# Designing a minibinder for a DUF985 protein

The target is a DUF985 domain-containing protein from Rhodobacterales.

Target sequence: MMQDMNAQEIIETLQLERHPEGGWYRQTWVEDTVDAASGGNAGRSAPRRPSGTCIYFLLGAGEQSHWHRVDATEIWLYHAGAPLVLSLAATDQGPATDHLLTPNLREGRPQLIVPKDHWQAARSTGDWTLVSCTVSPGFDFSGFTLATEGFDIPRA

Starting binder sequence: LPTAEDFTPEERERNREIALRILMEGAALYRSDGGEGLRIFARAAIRQFMEHRGMSREELLELLAEAKREVAKQ

Backbone model:
Amino acid sequence: MMQDMNAQEIIETLQLERHPEGGWYRQTWVEDTVDAASGGNAGRSAPRRPSGTCIYFLLGAGEQSHWHRVDATEIWLYHAGAPLVLSLAATDQGPATDHLLTPNLREGRPQLIVPKDHWQAARSTGDWTLVSCTVSPGFDFSGFTLATEGFDIPRA
Amino acid sequence: LPTAEDFTPEERERNREIALRILMEGAALYRSDGGEGLRIFARAAIRQFMEHRGMSREELLELLAEAKREVAKQ
């Protein structure tokens, strides 16, 4: 069972790589085009922003997804491991609120939605947490902002 | 994967601006970590810009050096 594996075994099995925001990931799905961006039907030759993307994402003990913001809706989907704390804030002035990603419906939810342009950060509460993250429209660096060293958003 | 020729001159300039911004954010986030965090960050970011925006590795390494200089002025 995946829950009997340690983080390194999961990283090797899923062929995860280090993510720029922290943690480990691999993109498993990209939907290449929407109508306005399609090179095939829209007459443009360059690829456009995908209509959706999905990654595996793993955070181990002591790792974090650093505060970042994306100009698209992101969904975190729990798969295995310890519960994960997802911190959200509408602005960098706060307040930041913490939400528990967990299969235990009395304590949290196995699916959490980050509205577009909201700040987000995350950490596992145990040895590791494995999730998927989807982004719609798909992830692109033009809409990505990563916080700098020492940045934190006041909690509620 | 796209190449530089798939983008207009204006799009290429915007791609450079985006790349420089992202690399500066990484340099600022990892300012104090002895270089390991920035190296990992930069490798992942550079790969994505090459794959999605047709930028050369050499161009991106020059932007990384510029990003590090700009952040060091802080």

All structures and binding effects here are computed predictions, not measurements.

## The helices facing target residues 140 to 149

Step 1. Does the binder's Q48W variant gain or lose affinity for the target?

Result: It gains predicted affinity. On helix 2, Q48 rests against target F141, while tryptophan also reaches target D140, probably burying more surface. Binder Y30 adds contact with target H66. This variant becomes the parent, the design that later steps build on until another beats it.

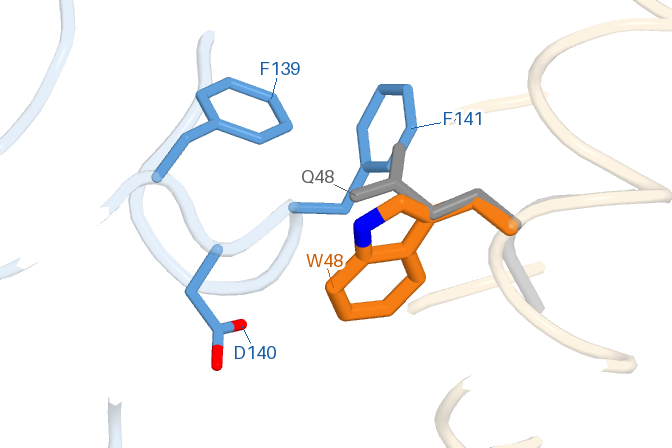
Q48W beside target F139, D140 and F141, with the old side chain gray, the new one orange and the target blue. Each close-up shows one of several predicted models, with close polar atoms joined by dashes; the discussion ignores those that don't recur across predictions.

Step 2. What does E25D/A28V/R47K do to affinity?

Result: It sharply lowers predicted affinity. On helix 1, E25 touches target T145 and hydrogen-bonds to the backbone of target L146. Aspartate, perhaps too short, merely touches L146. V28 and K47 keep their partners, target T148 and E17, but other contacts shift, so the cause is uncertain.

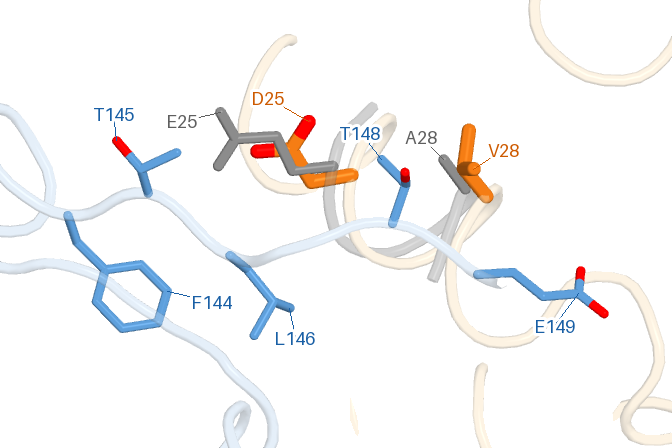
E25D and A28V near target T145, L146 and T148.

Step 3. Is binding worse or better with I18W?

Result: Much worse, the prediction says. I18 on helix 1 lies against target S142, and with tryptophan no reliable complex emerges. The site may lack room for so large a ring.

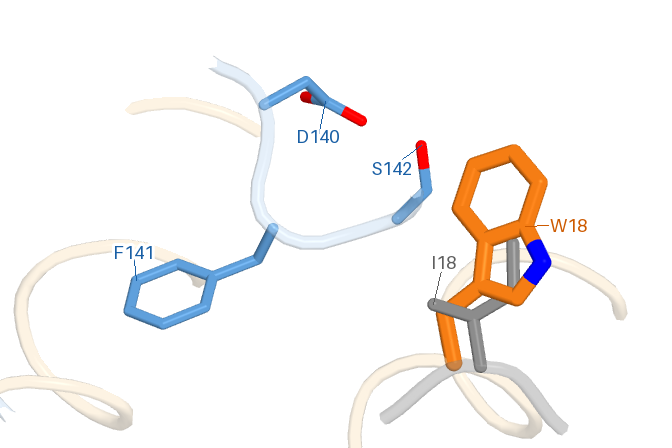
I18W beside target D140, F141 and S142.

Step 4. Does D6E/E25R/F49E gain or lose affinity?

Result: It loses much of its predicted affinity and has no dependable placement. Loop residue D6 has no stable target contact in the parent. Likelier causes are the charge reversal at E25 and the acid replacing F49, which meets the hydrophobic ring of target F141.

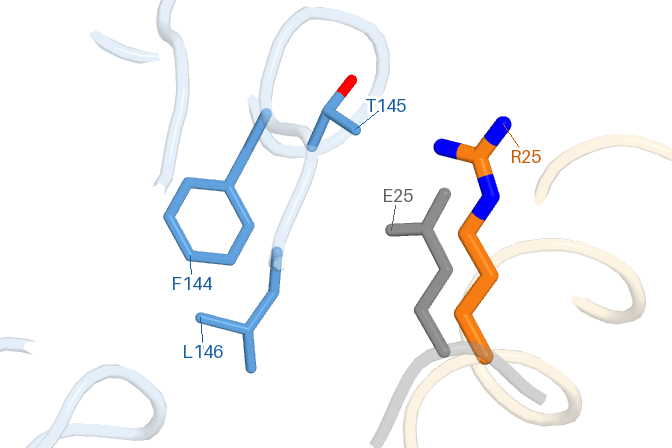
E25R beside target F144, T145 and L146.

Step 5. What does I18Q/A28I/W48H do to affinity?

Result: It greatly lowers computed affinity, leaving the binding geometry unresolved. Residues facing target S142 and F141 become more polar, and the alanine against target T148 gives way to a bulkier group. Any of these could contribute.

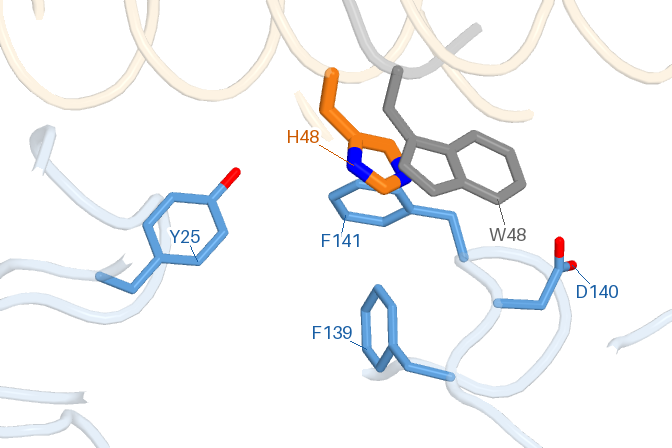
W48H among target Y25, F139, D140 and F141.

Step 6. Is binding worse or better with L29M/Y30F/A65E?

Result: Better, as modelled, and all three substitutions enter the parent. On helix 1, M29 keeps leucine's contacts with target H66, L146 and T148 and adds A147, perhaps through its flexibility. F30 stays against target H66 but lacks tyrosine's hydrogen bond to the target P20 backbone. Position 65, on helix 3, makes no lasting target contact either way. No substitution can be credited alone.

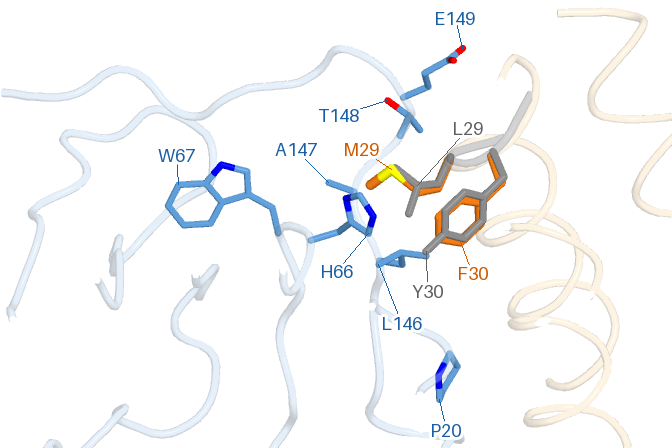
L29M and Y30F near target P20, H66, L146, A147 and T148.

## The hydrophobic center and flanking loops

Step 7. Does I22V/F41I/F49Y gain or lose affinity?

Result: It loses heavily in the prediction, with no trustworthy bound structure. Together, the parent's I22, F41 and F49 cover target P20, F141, F144 and L146. Smaller side chains and an added hydroxyl plausibly suit this nonpolar patch poorly.

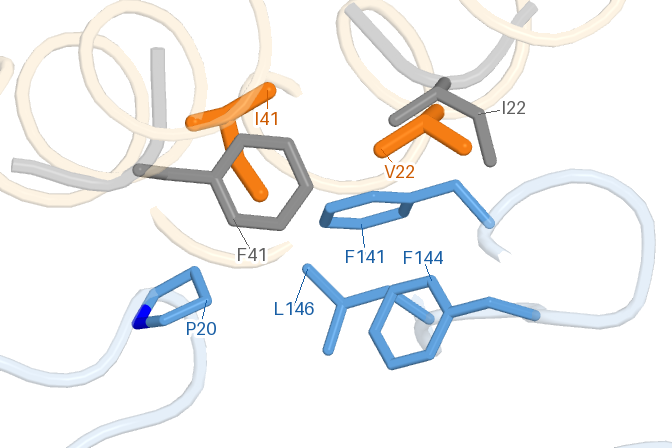
F41I and I22V laid onto the parent's pose, near target P20, F141, F144 and L146.

Step 8. What does F7L/E25Q/I40P do to affinity?

Result: It lowers predicted affinity. In the binder's opening loop, L7 loses phenylalanine's contact with target P47. Q25 preserves glutamate's contacts, and P40 still touches target R18, though proline may strain helix 2. Binder S32 also loses its backbone hydrogen bond to target E149.

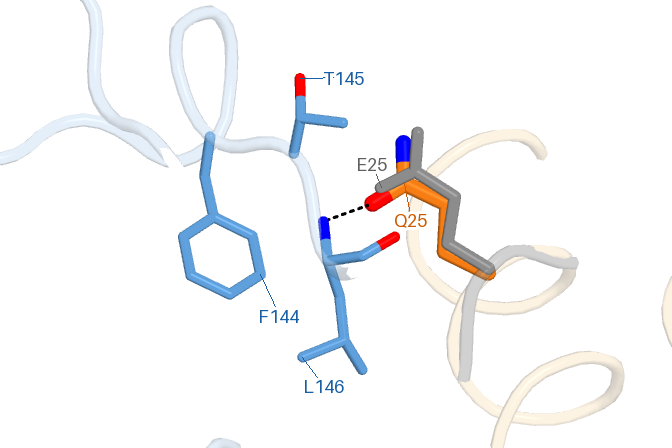
E25Q beside target F144, T145 and L146.

Step 9. Is binding worse or better with S32Y?

Result: Predicted binding is far worse, and the binder cannot be placed reliably. S32, in the loop after helix 1, hydrogen-bonds to target E149 through its side chain and backbone. Tyrosine is probably too large to keep that geometry.

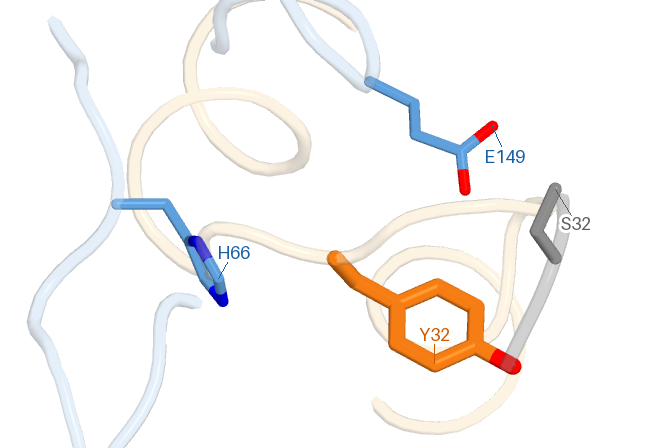
S32Y laid onto the parent's pose, near target H66 and E149.

Step 10. Does F7L/F30Y/F41M gain or lose affinity?

Result: It suffers a large predicted loss. L7 leaves target P47 and only grazes target S45, while Y30 restores the hydrogen bond to target P20. M41 trades target F144 for F141, which binder A45 no longer touches. Altered packing seems to outweigh the recovered bond.

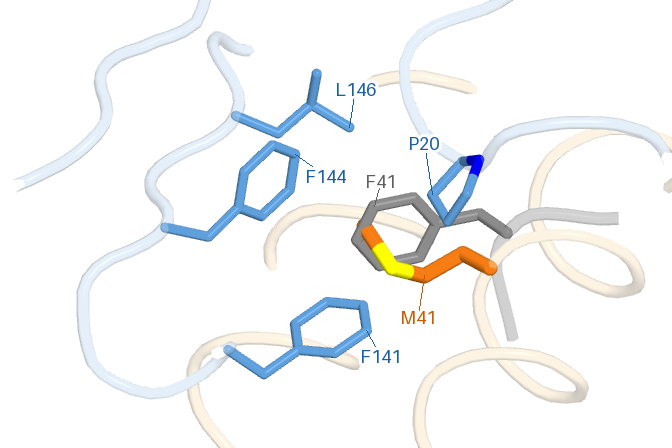
F41M among target P20, F141, F144 and L146.

Step 11. What does F7L/E11R/I22V do to affinity?

Result: It lowers modelled affinity steeply, and no convincing complex forms. E11 on helix 1 makes a salt bridge with target R44, which would likely repel arginine. The smaller L7 and V22 may also loosen hydrophobic packing.

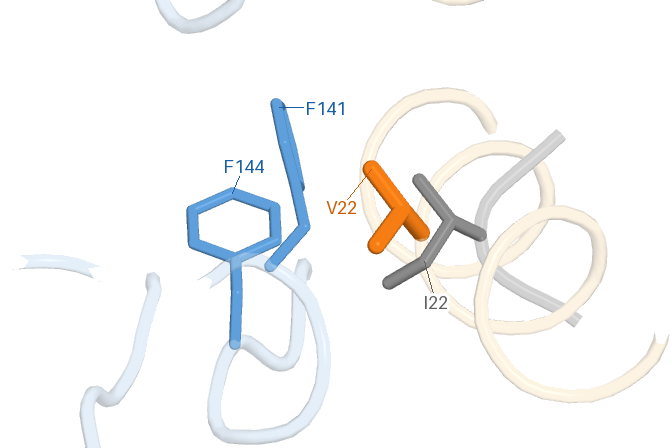
I22V laid onto the parent's pose, beside target F141 and F144.

Step 12. Is binding worse or better with D6W/F7V/I40Q?

Result: Worse, by prediction. Position 6 goes from brushing target A46 to brushing R44, and V7 gives up target P47. Q40 adds a hydrogen bond to target R18, but binder E11 loses its salt bridge and F41 loses target F144, which may cost more.

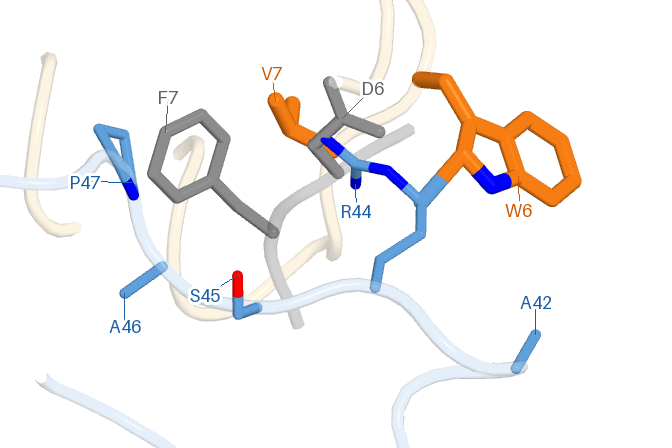
D6W and F7V near target R44, S45, A46 and P47.

## Helix 2 and its neighbors

Step 13. Does W48F gain or lose affinity?

Result: It loses a great deal of predicted affinity. Phenylalanine touches target D140 and F141 just as tryptophan does, so the contacts do not explain the drop. Tryptophan's broader surface may matter.

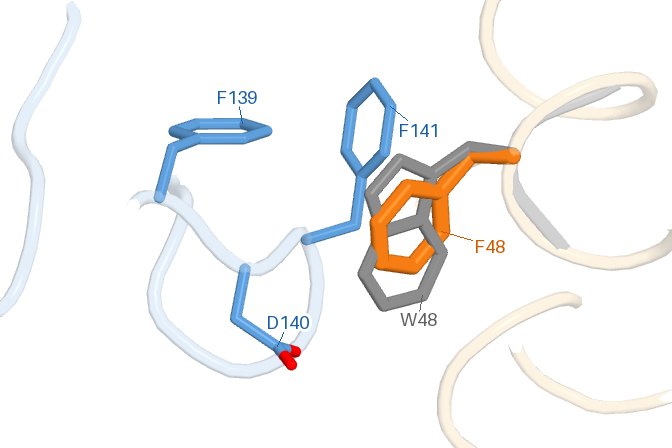
W48F beside target F139, D140 and F141.

Step 14. What does R47H do to affinity?

Result: It strongly lowers computed affinity, leaving the binder's position uncertain. R47 on helix 2 forms a salt bridge with target E17. Histidine, shorter and mostly uncharged, probably cannot replace it.

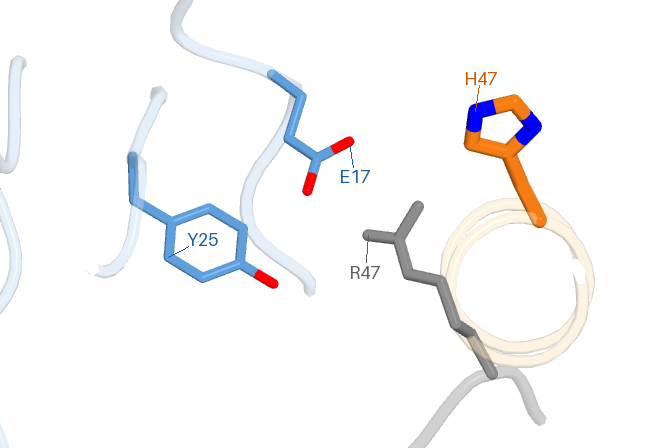
R47H laid onto the parent's pose, near target E17 and Y25.

Step 15. Is binding worse or better with R21I/R47H/W48V?

Result: Much worse in the model, with no settled arrangement. R21 on helix 1 hydrogen-bonds to the backbone of target S142 and F144, which isoleucine's side chain cannot do, and V48 offers target F141 little surface. R47H is damaging alone, so their added cost is unknown.

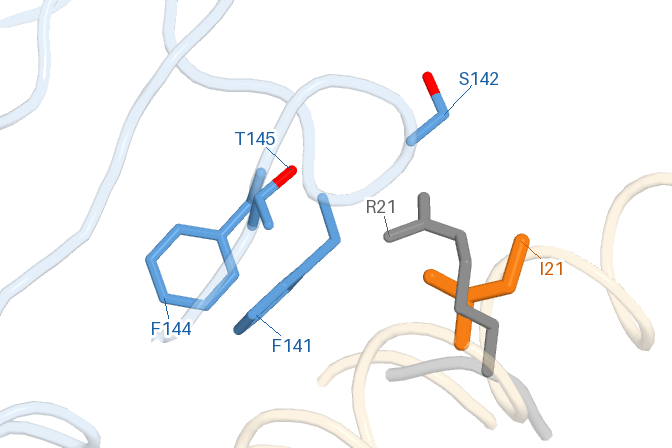
R21I laid onto the parent's pose, near target F141, S142, F144 and T145.

Step 16. Does E11I/S32Y/A45R gain or lose affinity?

Result: It loses predicted affinity severely and yields no credible complex. S32Y could suffice, as in step 9. In addition, I11 cannot form a salt bridge with target R44, and R45 puts bulk and charge where alanine meets target F141.

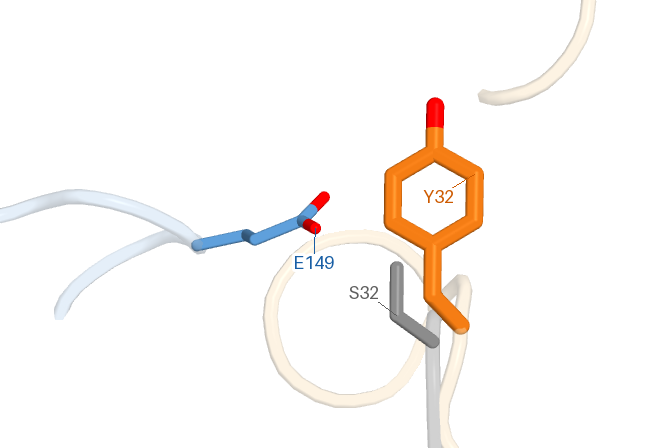
S32Y beside target E149.

Step 17. What does E11D/I18N/F41I do to affinity?

Result: It greatly lowers expected affinity, and the docking is unresolved. D11 shortens the reach toward target R44, N18 puts a polar group by target S142, and I41 removes a central ring. F41I also features in step 7's loss, but neither step isolates it.

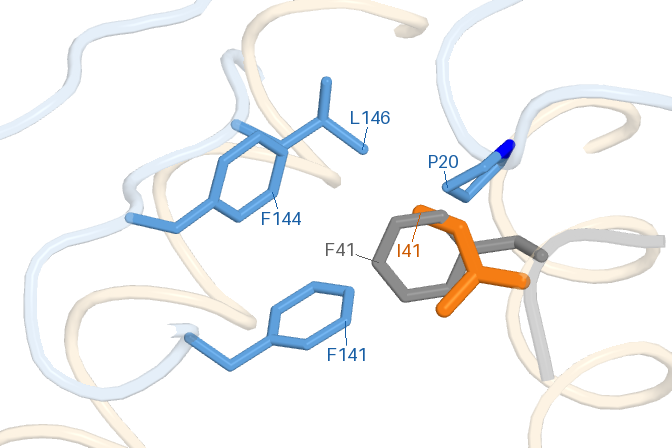
F41I laid onto the parent's pose, among target P20, F141, F144 and L146.

Step 18. Is binding worse or better with F41Q/R47K/R53I?

Result: Far worse, as predicted, with no clear binding mode. Q41 brings an amide to the hydrophobic center, and I53 lacks the charge for R53's salt bridge with target D140. K47 keeps a charge suited to target E17. Their effects cannot be separated.

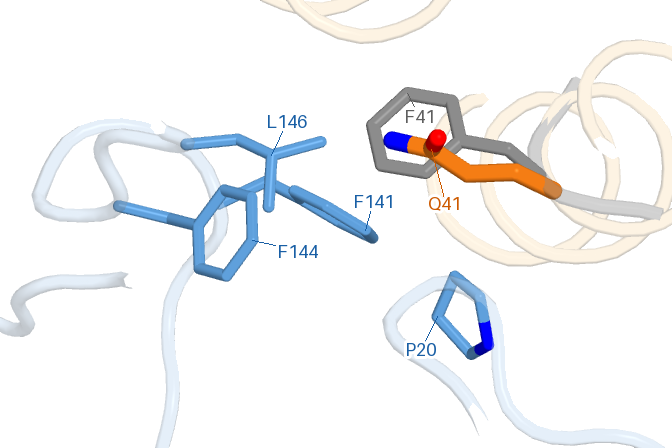
F41Q laid onto the parent's pose, among target P20, F141, F144 and L146.

## The target loop around P47

Step 19. Does E11W/H52N/L61E gain or lose affinity?

Result: It gains predicted affinity, and all three substitutions are kept. W11 exchanges the salt bridge with target R44 for packing against target A46 and P47. Binder R53 now touches that proline, and binder P2 leaves it. Positions 52 (helix 2) and 61 (helix 3) have no consistent target contact before or after. Aromatic packing on proline is a plausible explanation, though W11 is not tested alone.

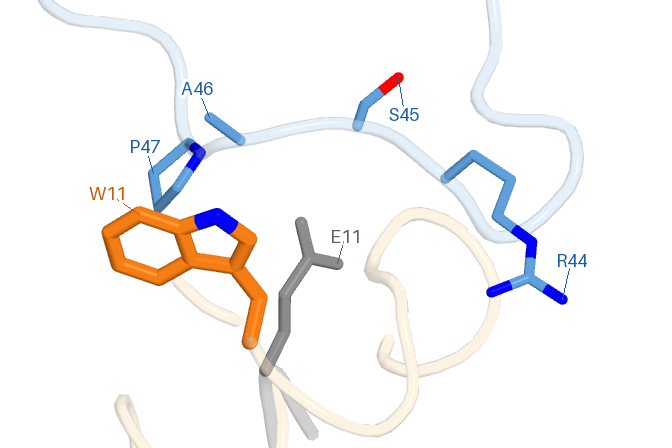
E11W beside target R44, S45, A46 and P47.

## The whole interface

The best design is that of step 19. It carries E11W/L29M/Y30F/Q48W/H52N/L61E/A65E and is predicted to bind far better than the starting binder.

Final binder sequence: LPTAEDFTPEWRERNREIALRILMEGAAMFRSDGGEGLRIFARAAIRWFMENRGMSREELEELLEEAKREVAKQ

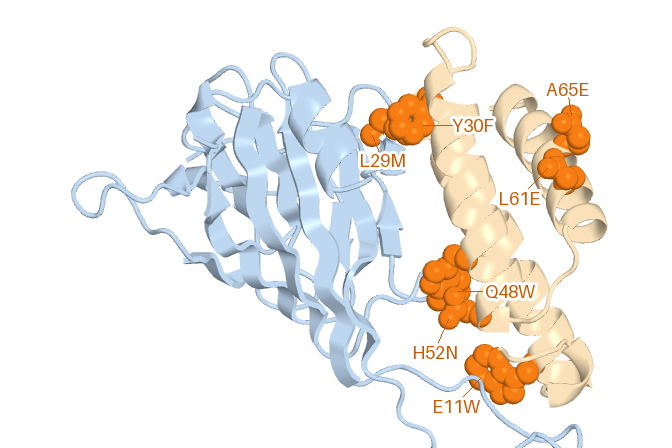
The final complex, with the target pale blue, the binder pale orange and side chains that differ from the start as orange spheres.

What does this target want from a binder?

The predictions favor a hydrophobic center, with binder I22, F41, A45 and F49 covering target P20, F141, F144 and L146. Beside it, position 48 has the clearest preference, since tryptophan beats both glutamine and phenylalanine in single substitutions. At the edges, they favor M29 and F30 against target H66, and aromatic F7 and W11 against target P47, though this evidence comes from combined substitutions.

The favored polar contacts are binder R47 with target E17, the small S32 with target E149 and, less directly tested, R53 with target D140 and R21 and E25 with the target backbone.

The predictions argue against bulky rings at binder positions 18 and 32 and histidine at 47. More tentatively, they argue against shrinking F7 or making the central side chains smaller, polar or charged. An extra hydrogen bond does not appear to make up for lost hydrophobic packing.